# Mutations in a minibinder against a phage tail assembly chaperone

The target is a phage tail assembly chaperone from Eubacteriales, possibly a single domain of it.

Target sequence: MEKGKKLTLEALLAKKEQREAAKYEISQVNIPSLGGYLQLEKIPLTRVAAMMDQIDGESMTENLDFNVRLIYACCPMMKNKELQAAYQVSEPTDIVCAVLDDNMGDINLIVSAILSMYGLSDSDNLKTSIKN

Starting binder sequence: GSEDIVELIDELMREFVKELKELEDGSPEEIREAAAELLEEFEEEIDEKVEDEEEREVIKQFFQTFLTVMLFKILRRRLKNN

Backbone model:
Amino acid sequence: MEKGKKLTLEALLAKKEQREAAKYEISQVNIPSLGGYLQLEKIPLTRVAAMMDQIDGESMTENLDFNVRLIYACCPMMKNKELQAAYQVSEPTDIVCAVLDDNMGDINLIVSAILSMYGLSDSDNLKTSIKN
Amino acid sequence: GSEDIVELIDELMREFVKELKELEDGSPEEIREAAAELLEEFEEEIDEKVEDEEEREVIKQFFQTFLTVMLFKILRRRLKNN
């Protein structure tokens, strides 16, 4: 096994730039039904964890509500006041389902993209474990 | 109908949350393997009960994110308690 090379200042600076470019690319989600993409924001993991601690996960309704709240927290466009006014939402978080027209597939898509920003695995990793 | 599927999903979610909590003291790999088996069981039930292919995929994806969240909660809770 090849021994790791000594990290230099130049190497760490290059890694920072590389991570910023990759972070930008993975912080977008394409939504075919809307014909475009939404920018995602990687909020602190501790904020995501606090949100997860507020649910038990024992019902579909509870988990759908969590998904909507996660999208609102991580998608800056959902916080846009002009958008919320245009859709005439009663509460700000109602914008998520309003913009997505209650499309559960689009909700799933965005949630999956958000979780992947934190390295949380998807079904492919789980299924790989089963096959072995 | 669709109310029957929602009730099935709710029951499976309750059972899976309970099973994952009972494995809280297991290794991370044991917990992950249990979640993978639960996912497979869920997918088999959905394949049997839901005829529409697009609807099956949406429900399966929903469950995958649910398990991801539950796994993270369980592993994080272990770290806080230890």
């Amino acid at each position: 096994m090849e021994k790791g090379k000594k990290l230099t200042l130049e190497a760490l600076l290059a890694k920072k730039e590389q991570r910023e470019a990759a972070k930008y690319e993975i912080s977008q989600v394409n939504i075919p039904s809307l014909g475009g993409y939404l920018q995602l924001e990687k909020i602190p993991l501790t904020r995501v964890a606090a949100m997860m601690d507020q649910i038990d996960g024992e019902s579909m309704t509870e988990n759908l509500d969590f998904n909507v709240r996660l999208i609102y927290a991580c998608c800056p466009m959902m916080k846009n006041k002009e958008l919320q006014a245009a859709y005439q939402v009663s509460e700000p978080t109602d914008i998520v389902c309003a913009v997505l027209d209650d499309n559960m597939g689009d909700i799933n898509l965005i949630v999956s993209a958000i979780l992947s920003m934190y390295g949380l695995s998807d079904s492919d990793n789980l299924k790989t474990s089963i096959k072995n | 109908g669709s109310e029957d599927i929602v009730e099935l999903i709710d029951e499976l979610m309750r059972e899976f949350v309970k099973e994952l909590k009972e494995l809280e003291d297991g290794s991370p790999e044991e917990i992950r393997e249990a979640a993978a088996e639960l996912l497979e069981e869920f997918e088999e039930e959905i394949d049997e009960k839901v005829e529409d292919e697009e609807e099956r995929e949406v429900i399966k994806q929903f469950f995958q994110t649910f398990l991801t969240v539950m796994l993270f909660k369980i592993l994080r809770r272990r770290l806080k308690n230890n």

All structures and outcomes here are computed, and none has been measured in an assay.

1. F72M+K73I alters helix 3 of the starting binder, the first parent. F72 lies against target L45, A49, M52 and L120, while K73 touches target M52 and hydrogen-bonds to the backbone of M52 and I55. In silico, affinity falls far below the parent's. M72 reaches only M52 and L120, and I73 touches M52 and I55 without hydrogen bonding. Poorer coverage of the hydrophobic patch and loss of the lysine's amine probably both contribute.

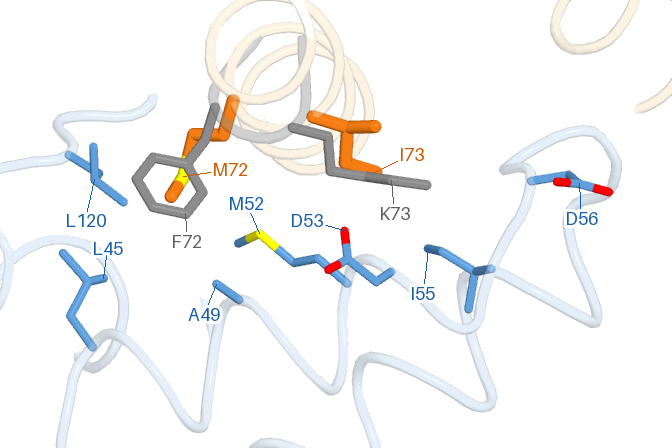
F72M+K73I near target L45, A49, M52, I55 and L120, with old side chains gray, new ones orange and target residues blue. Dashes in these pictures mark polar contacts in a single prediction; the discussion ignores those that don't recur across predictions.

2. In A36V+F62Q+R76N, the outgoing A36 of helix 2 touches target I130. On helix 3, F62 nestles among target M60, N63, L64 and M104, and R76 meets target A49 and forms a salt bridge with D53. With these mutations, the predicted verdict is severe impairment. The mutant cannot be placed reliably on the target, so its contacts are unknown. Removing both an aromatic ring and a charge pair is a plausible cause.

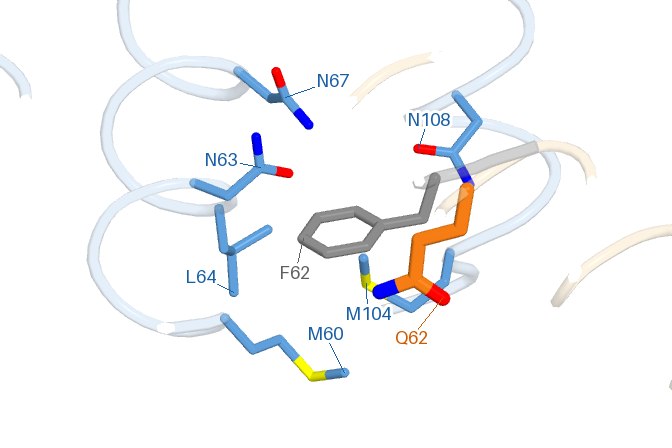
F62Q beside target M60, N63, L64 and M104.

3. V6A+M13W changes helix 1, where V6 rests on target M60 and M13 contacts target S59, M60 and N63. Against the parent, modelled binding is weaker. A6 only grazes M60. W13 keeps the methionine's partners and adds a hydrogen bond to the backbone of target G57, but binder D10 loses target S59 and F72 loses target A49. The alanine may be too short, or the tryptophan bulky enough to disturb the fit.

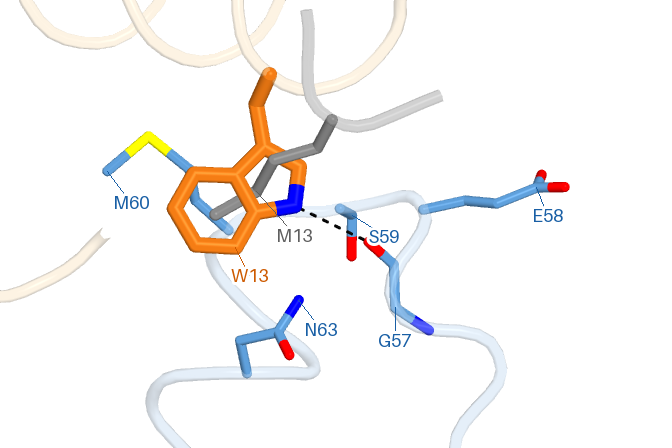
M13W beside target G57, S59, M60 and N63.

4. D10K+A36L replaces a helix 1 aspartate that touches target S59 and hydrogen-bonds to the backbone of M60, along with the alanine facing target I130. Computed affinity drops sharply. L36 reaches target L126 as well as I130, but K10 merely touches M60, and binder V6 and M13 lose target M60 and S59, respectively. Lysine cannot accept a hydrogen bond as a carboxylate does, which may loosen helix 1.

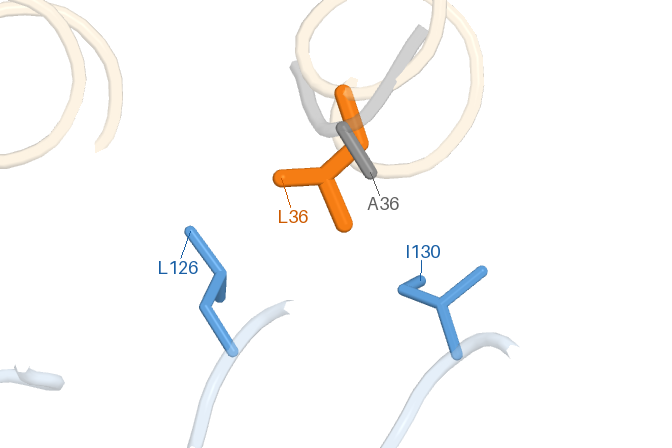
A36L beside target L126 and I130.

5. R32K+T65I involves R32 of helix 2, which brushes target L126 and S129, and T65 of helix 3, which lies against target V111. The predicted verdict is improvement, and this mutant becomes the parent. K32 settles against L126, while I65 contacts target N108 in addition to V111. Isoleucine keeps threonine's branched shape but offers more nonpolar surface, which should suit a valine neighbor. Either mutation could be responsible for the gain.

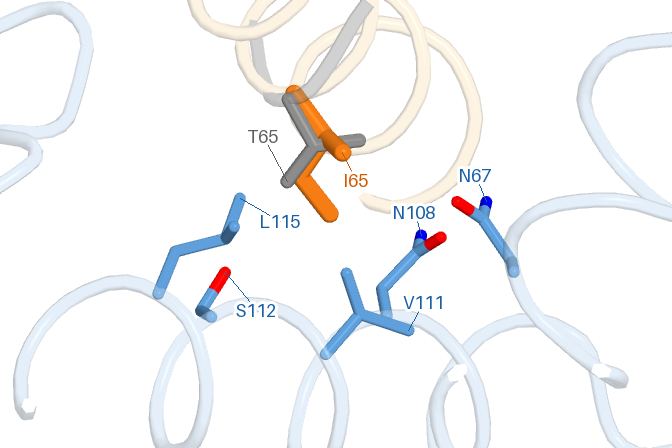
T65I near target N108, V111, S112 and L115.

6. K32E+E33K+F62H swaps two charges on helix 2, where K32 touches target L126 and E33 skims I130, and replaces the ring beside target M60, N63, L64 and M104. Relative to the parent, predicted binding is weaker. E32 makes only glancing contact, and K33 has no lasting partner. H62 loses L64, and binder M70 loses target G57. The smaller, more polar ring may fit less well, though the charge reversals could also matter.

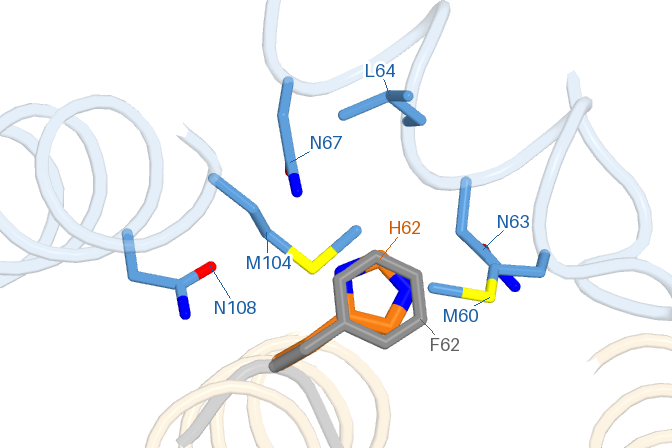
F62H beside target M60, N63, L64 and M104.

7. R14E+E33D changes a helix 1 arginine lying against target E58 and the glutamate at the edge of target I130. In silico, affinity is on par with that of the parent, which is retained. E14 still touches E58 despite their like charges, and D33 brushes target S129. Both sites appear tolerant, perhaps because solvent screens charges at the rim of the interface.

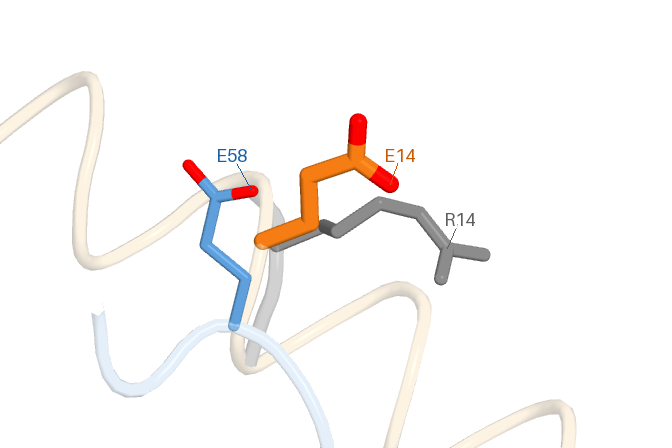
R14E beside target E58.

8. E11S+R14K+R76K replaces E11 of helix 1, which has no persistent target contact, R14 beside target E58, and R76 beside target A49 and D53. No appreciable change in binding is predicted, and the mutations are not kept. S11 remains uninvolved, K14 touches E58, and K76 preserves both the A49 contact and the salt bridge. A long, positive side chain seems sufficient at position 76.

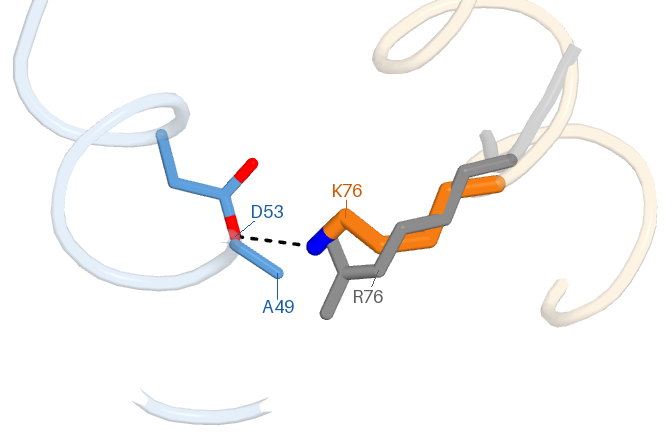
R76K beside target A49 and D53.

9. R14F+F62Q puts a ring in place of the arginine next to target E58 and removes the one next to target M60, N63, L64 and M104. Modelled binding is far weaker than the parent's. F14 hardly reaches E58, Q62 only skims target M60, M104 and N108, and binder M70 loses target G57. Since position 14 has tolerated either charge, the polar glutamine at a largely hydrophobic site is the likelier cause, although F14 is not cleared.

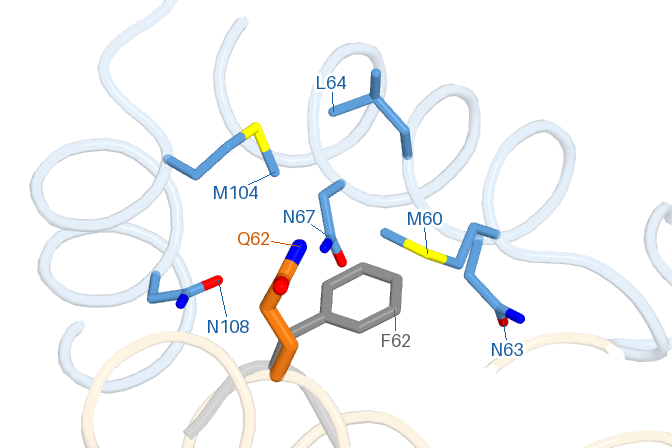
F62Q near target M60, N63, L64, M104 and N108.

10. A35P+F62H+F66M combines another replacement of F62 with changes to A35 of helix 2, which grazes target L126, and binder F66 of helix 3, which touches target G57 and N63. Computed affinity is about level, so the parent stays. P35 has no stable partner, H62 retains M60 and N63, and M66 retains N63. Binder V6 loses target M60, and D10 and M13 lose target S59. However, binder K18 gains target E58, and K21 forms a salt bridge and a backbone hydrogen bond with target D56. These gains may offset the losses, so the cost of replacing F62 seems to depend on context.

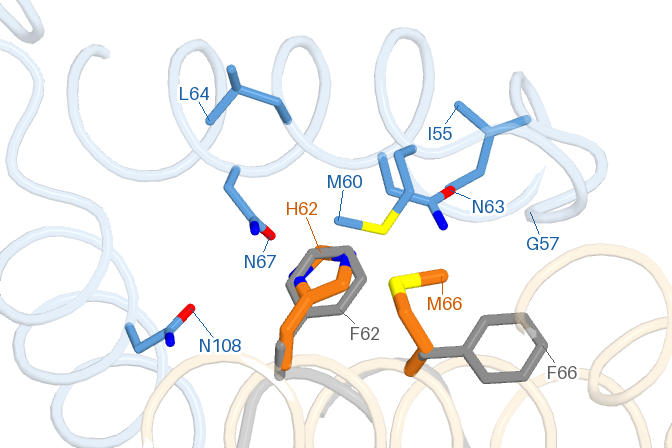
F62H+F66M near target G57, M60, N63 and L64.

11. F62K+L71K+F72Q replaces three hydrophobic residues of helix 3: F62 at the target M60 and M104 site, L71 against target L126, and F72 on the patch around target M52. The predicted verdict is severe impairment. No dependable bound arrangement emerges. Burying charged or polar groups against these surfaces would carry a desolvation cost, which probably contributes, but the individual effects cannot be separated.

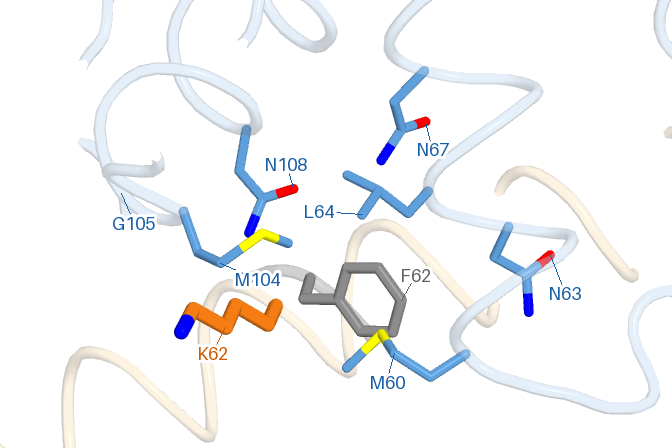
F62K near target M60, N63, L64 and M104.

12. A36V+Q61M+F62L changes A36, which in this parent touches target L126 and I130, Q61 of helix 3 beside target N108, and the adjacent F62. Predicted binding is much weaker than the parent's. Again the model finds no trustworthy placement, leaving no contacts to explain the result. All the new side chains are nonpolar, which suggests that hydrophobicity alone is insufficient and shape also matters.

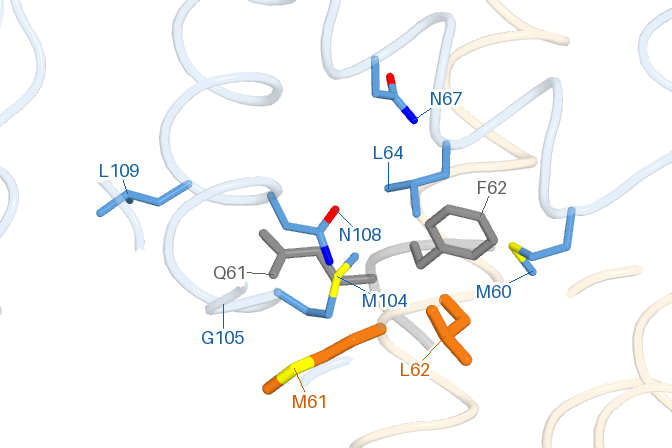
F62L and Q61M near target M60, L64, M104 and N108.

13. M13L+R14K+M70Q surrounds the target loop from D56 to S59. In the parent, M13 touches target S59 and M60, R14 touches target E58, and M70 of helix 3 touches target G57. In silico, affinity improves, and this mutant becomes the parent. L13 adds E58 to its partners, K14 stays against E58, and Q70 hydrogen-bonds to the backbone of target D56. An amide is well suited to exposed loop backbone. R14K was part of the neutral mutant 8, so L13, Q70 or both are the likelier source of the gain.

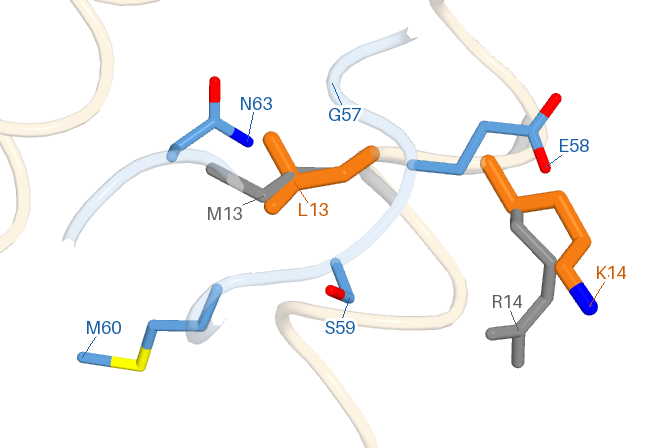
M13L and R14K near target G57, E58, S59 and M60.

14. D10L+V17Q alters helix 1 at D10, with its S59 contact and hydrogen bond to the target M60 backbone, and at V17, which rests on target E58. Binding is predicted to suffer greatly. The binder shifts, and neither new residue holds a contact. Binder I9 loses target M60 and L13 loses E58 and S59, while K32 meets target L120 and S121 and forms a salt bridge with D122. As in mutant 4, losing the aspartate may release helix 1, though Q17 could share the blame.

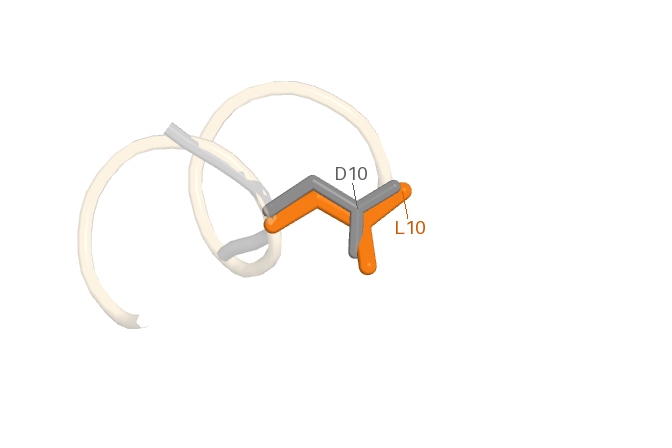
D10L, with the parent superimposed on the mutant's pose and no target residue near enough to be drawn.

15. Q64F+R76K changes two helix 3 residues: Q64, which touches and hydrogen-bonds to target S123, and R76, the partner of target A49 and D53. Modelled binding is roughly equivalent, and the parent is kept. F64 gives up the hydrogen bond but spreads across target S123, L126 and K127. K76 again preserves the salt bridge, while binder F66 loses target G57. The added nonpolar contact may just balance the losses.

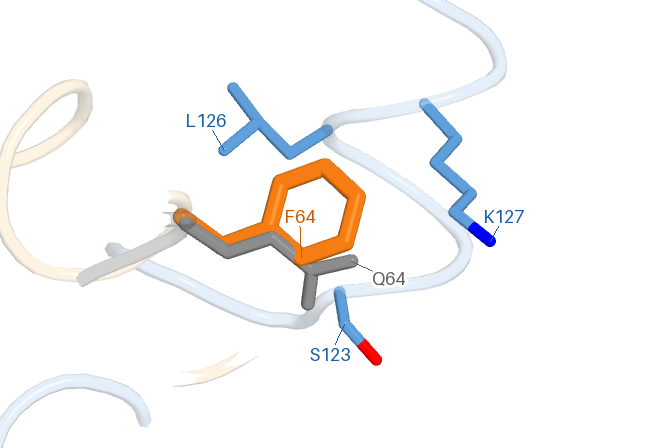
Q64F beside target S123, L126 and K127.

16. A36Q+E37Y+F62L replaces A36 against target L126 and I130, its helix 2 neighbor E37, which grazes I130, and F62 among target M60, N63, L64 and M104. Computed affinity declines relative to the parent. The binder sits differently, and neither Q36 nor Y37 keeps a target contact. L62 touches M60 and M104 but misses N63 and L64. Leucine may underfill this site, although the helix 2 mutations could also drive the rearrangement.

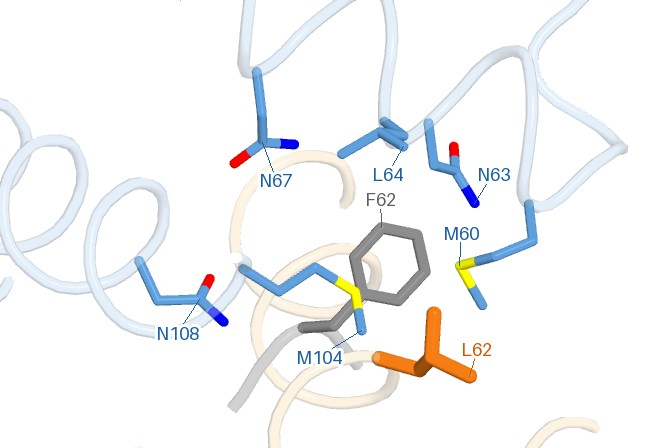
F62L beside target M60, N63, L64 and M104.

The best design overall is mutant 13, which carries M13L+R14K+R32K+T65I+M70Q. It is predicted to bind better than the starting design, and its interface is modelled with confidence.

Final binder sequence: GSEDIVELIDELLKEFVKELKELEDGSPEEIKEAAAELLEEFEEEIDEKVEDEEEREVIKQFFQIFLTVQLFKILRRRLKNN

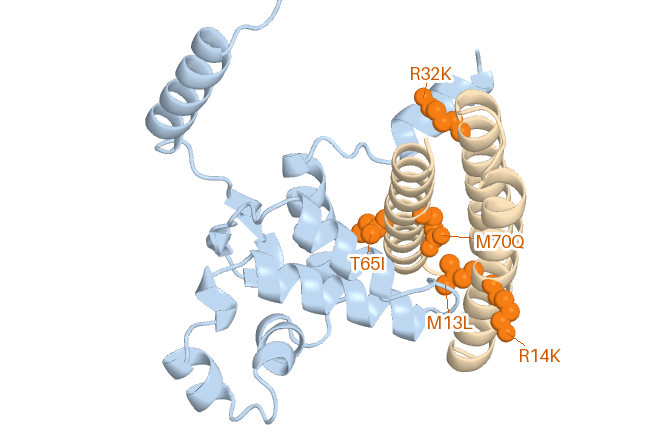
The final complex, with the target pale blue, the binder pale orange and side chains that differ from the start as orange spheres.

The predictions favor a binder whose helix 3 presents phenylalanine at 62 to target M60, L64 and M104, and at 72 to target L45, A49, M52 and L120. Between them, a branched nonpolar residue at 65 suits target V111. Helix 1 is best served by V6, I9 and L13 around target M60, while the small A36 of helix 2 meets target L126 and I130.

The favored polar contacts are aspartate at 10 for the target M60 backbone, glutamine at 70 for the D56 backbone, lysine at 73 for the M52 and I55 backbone, and arginine or lysine at 76 for D53. Positions 11, 14, 33 and 64 appear more permissive. The predictions argue against polar or smaller replacements for F62 and F72, loss of the hydrogen bonds at 10 and 73, and probably extra bulk at 13 or 36. Because every mutant combines mutations, each of these preferences remains an inference.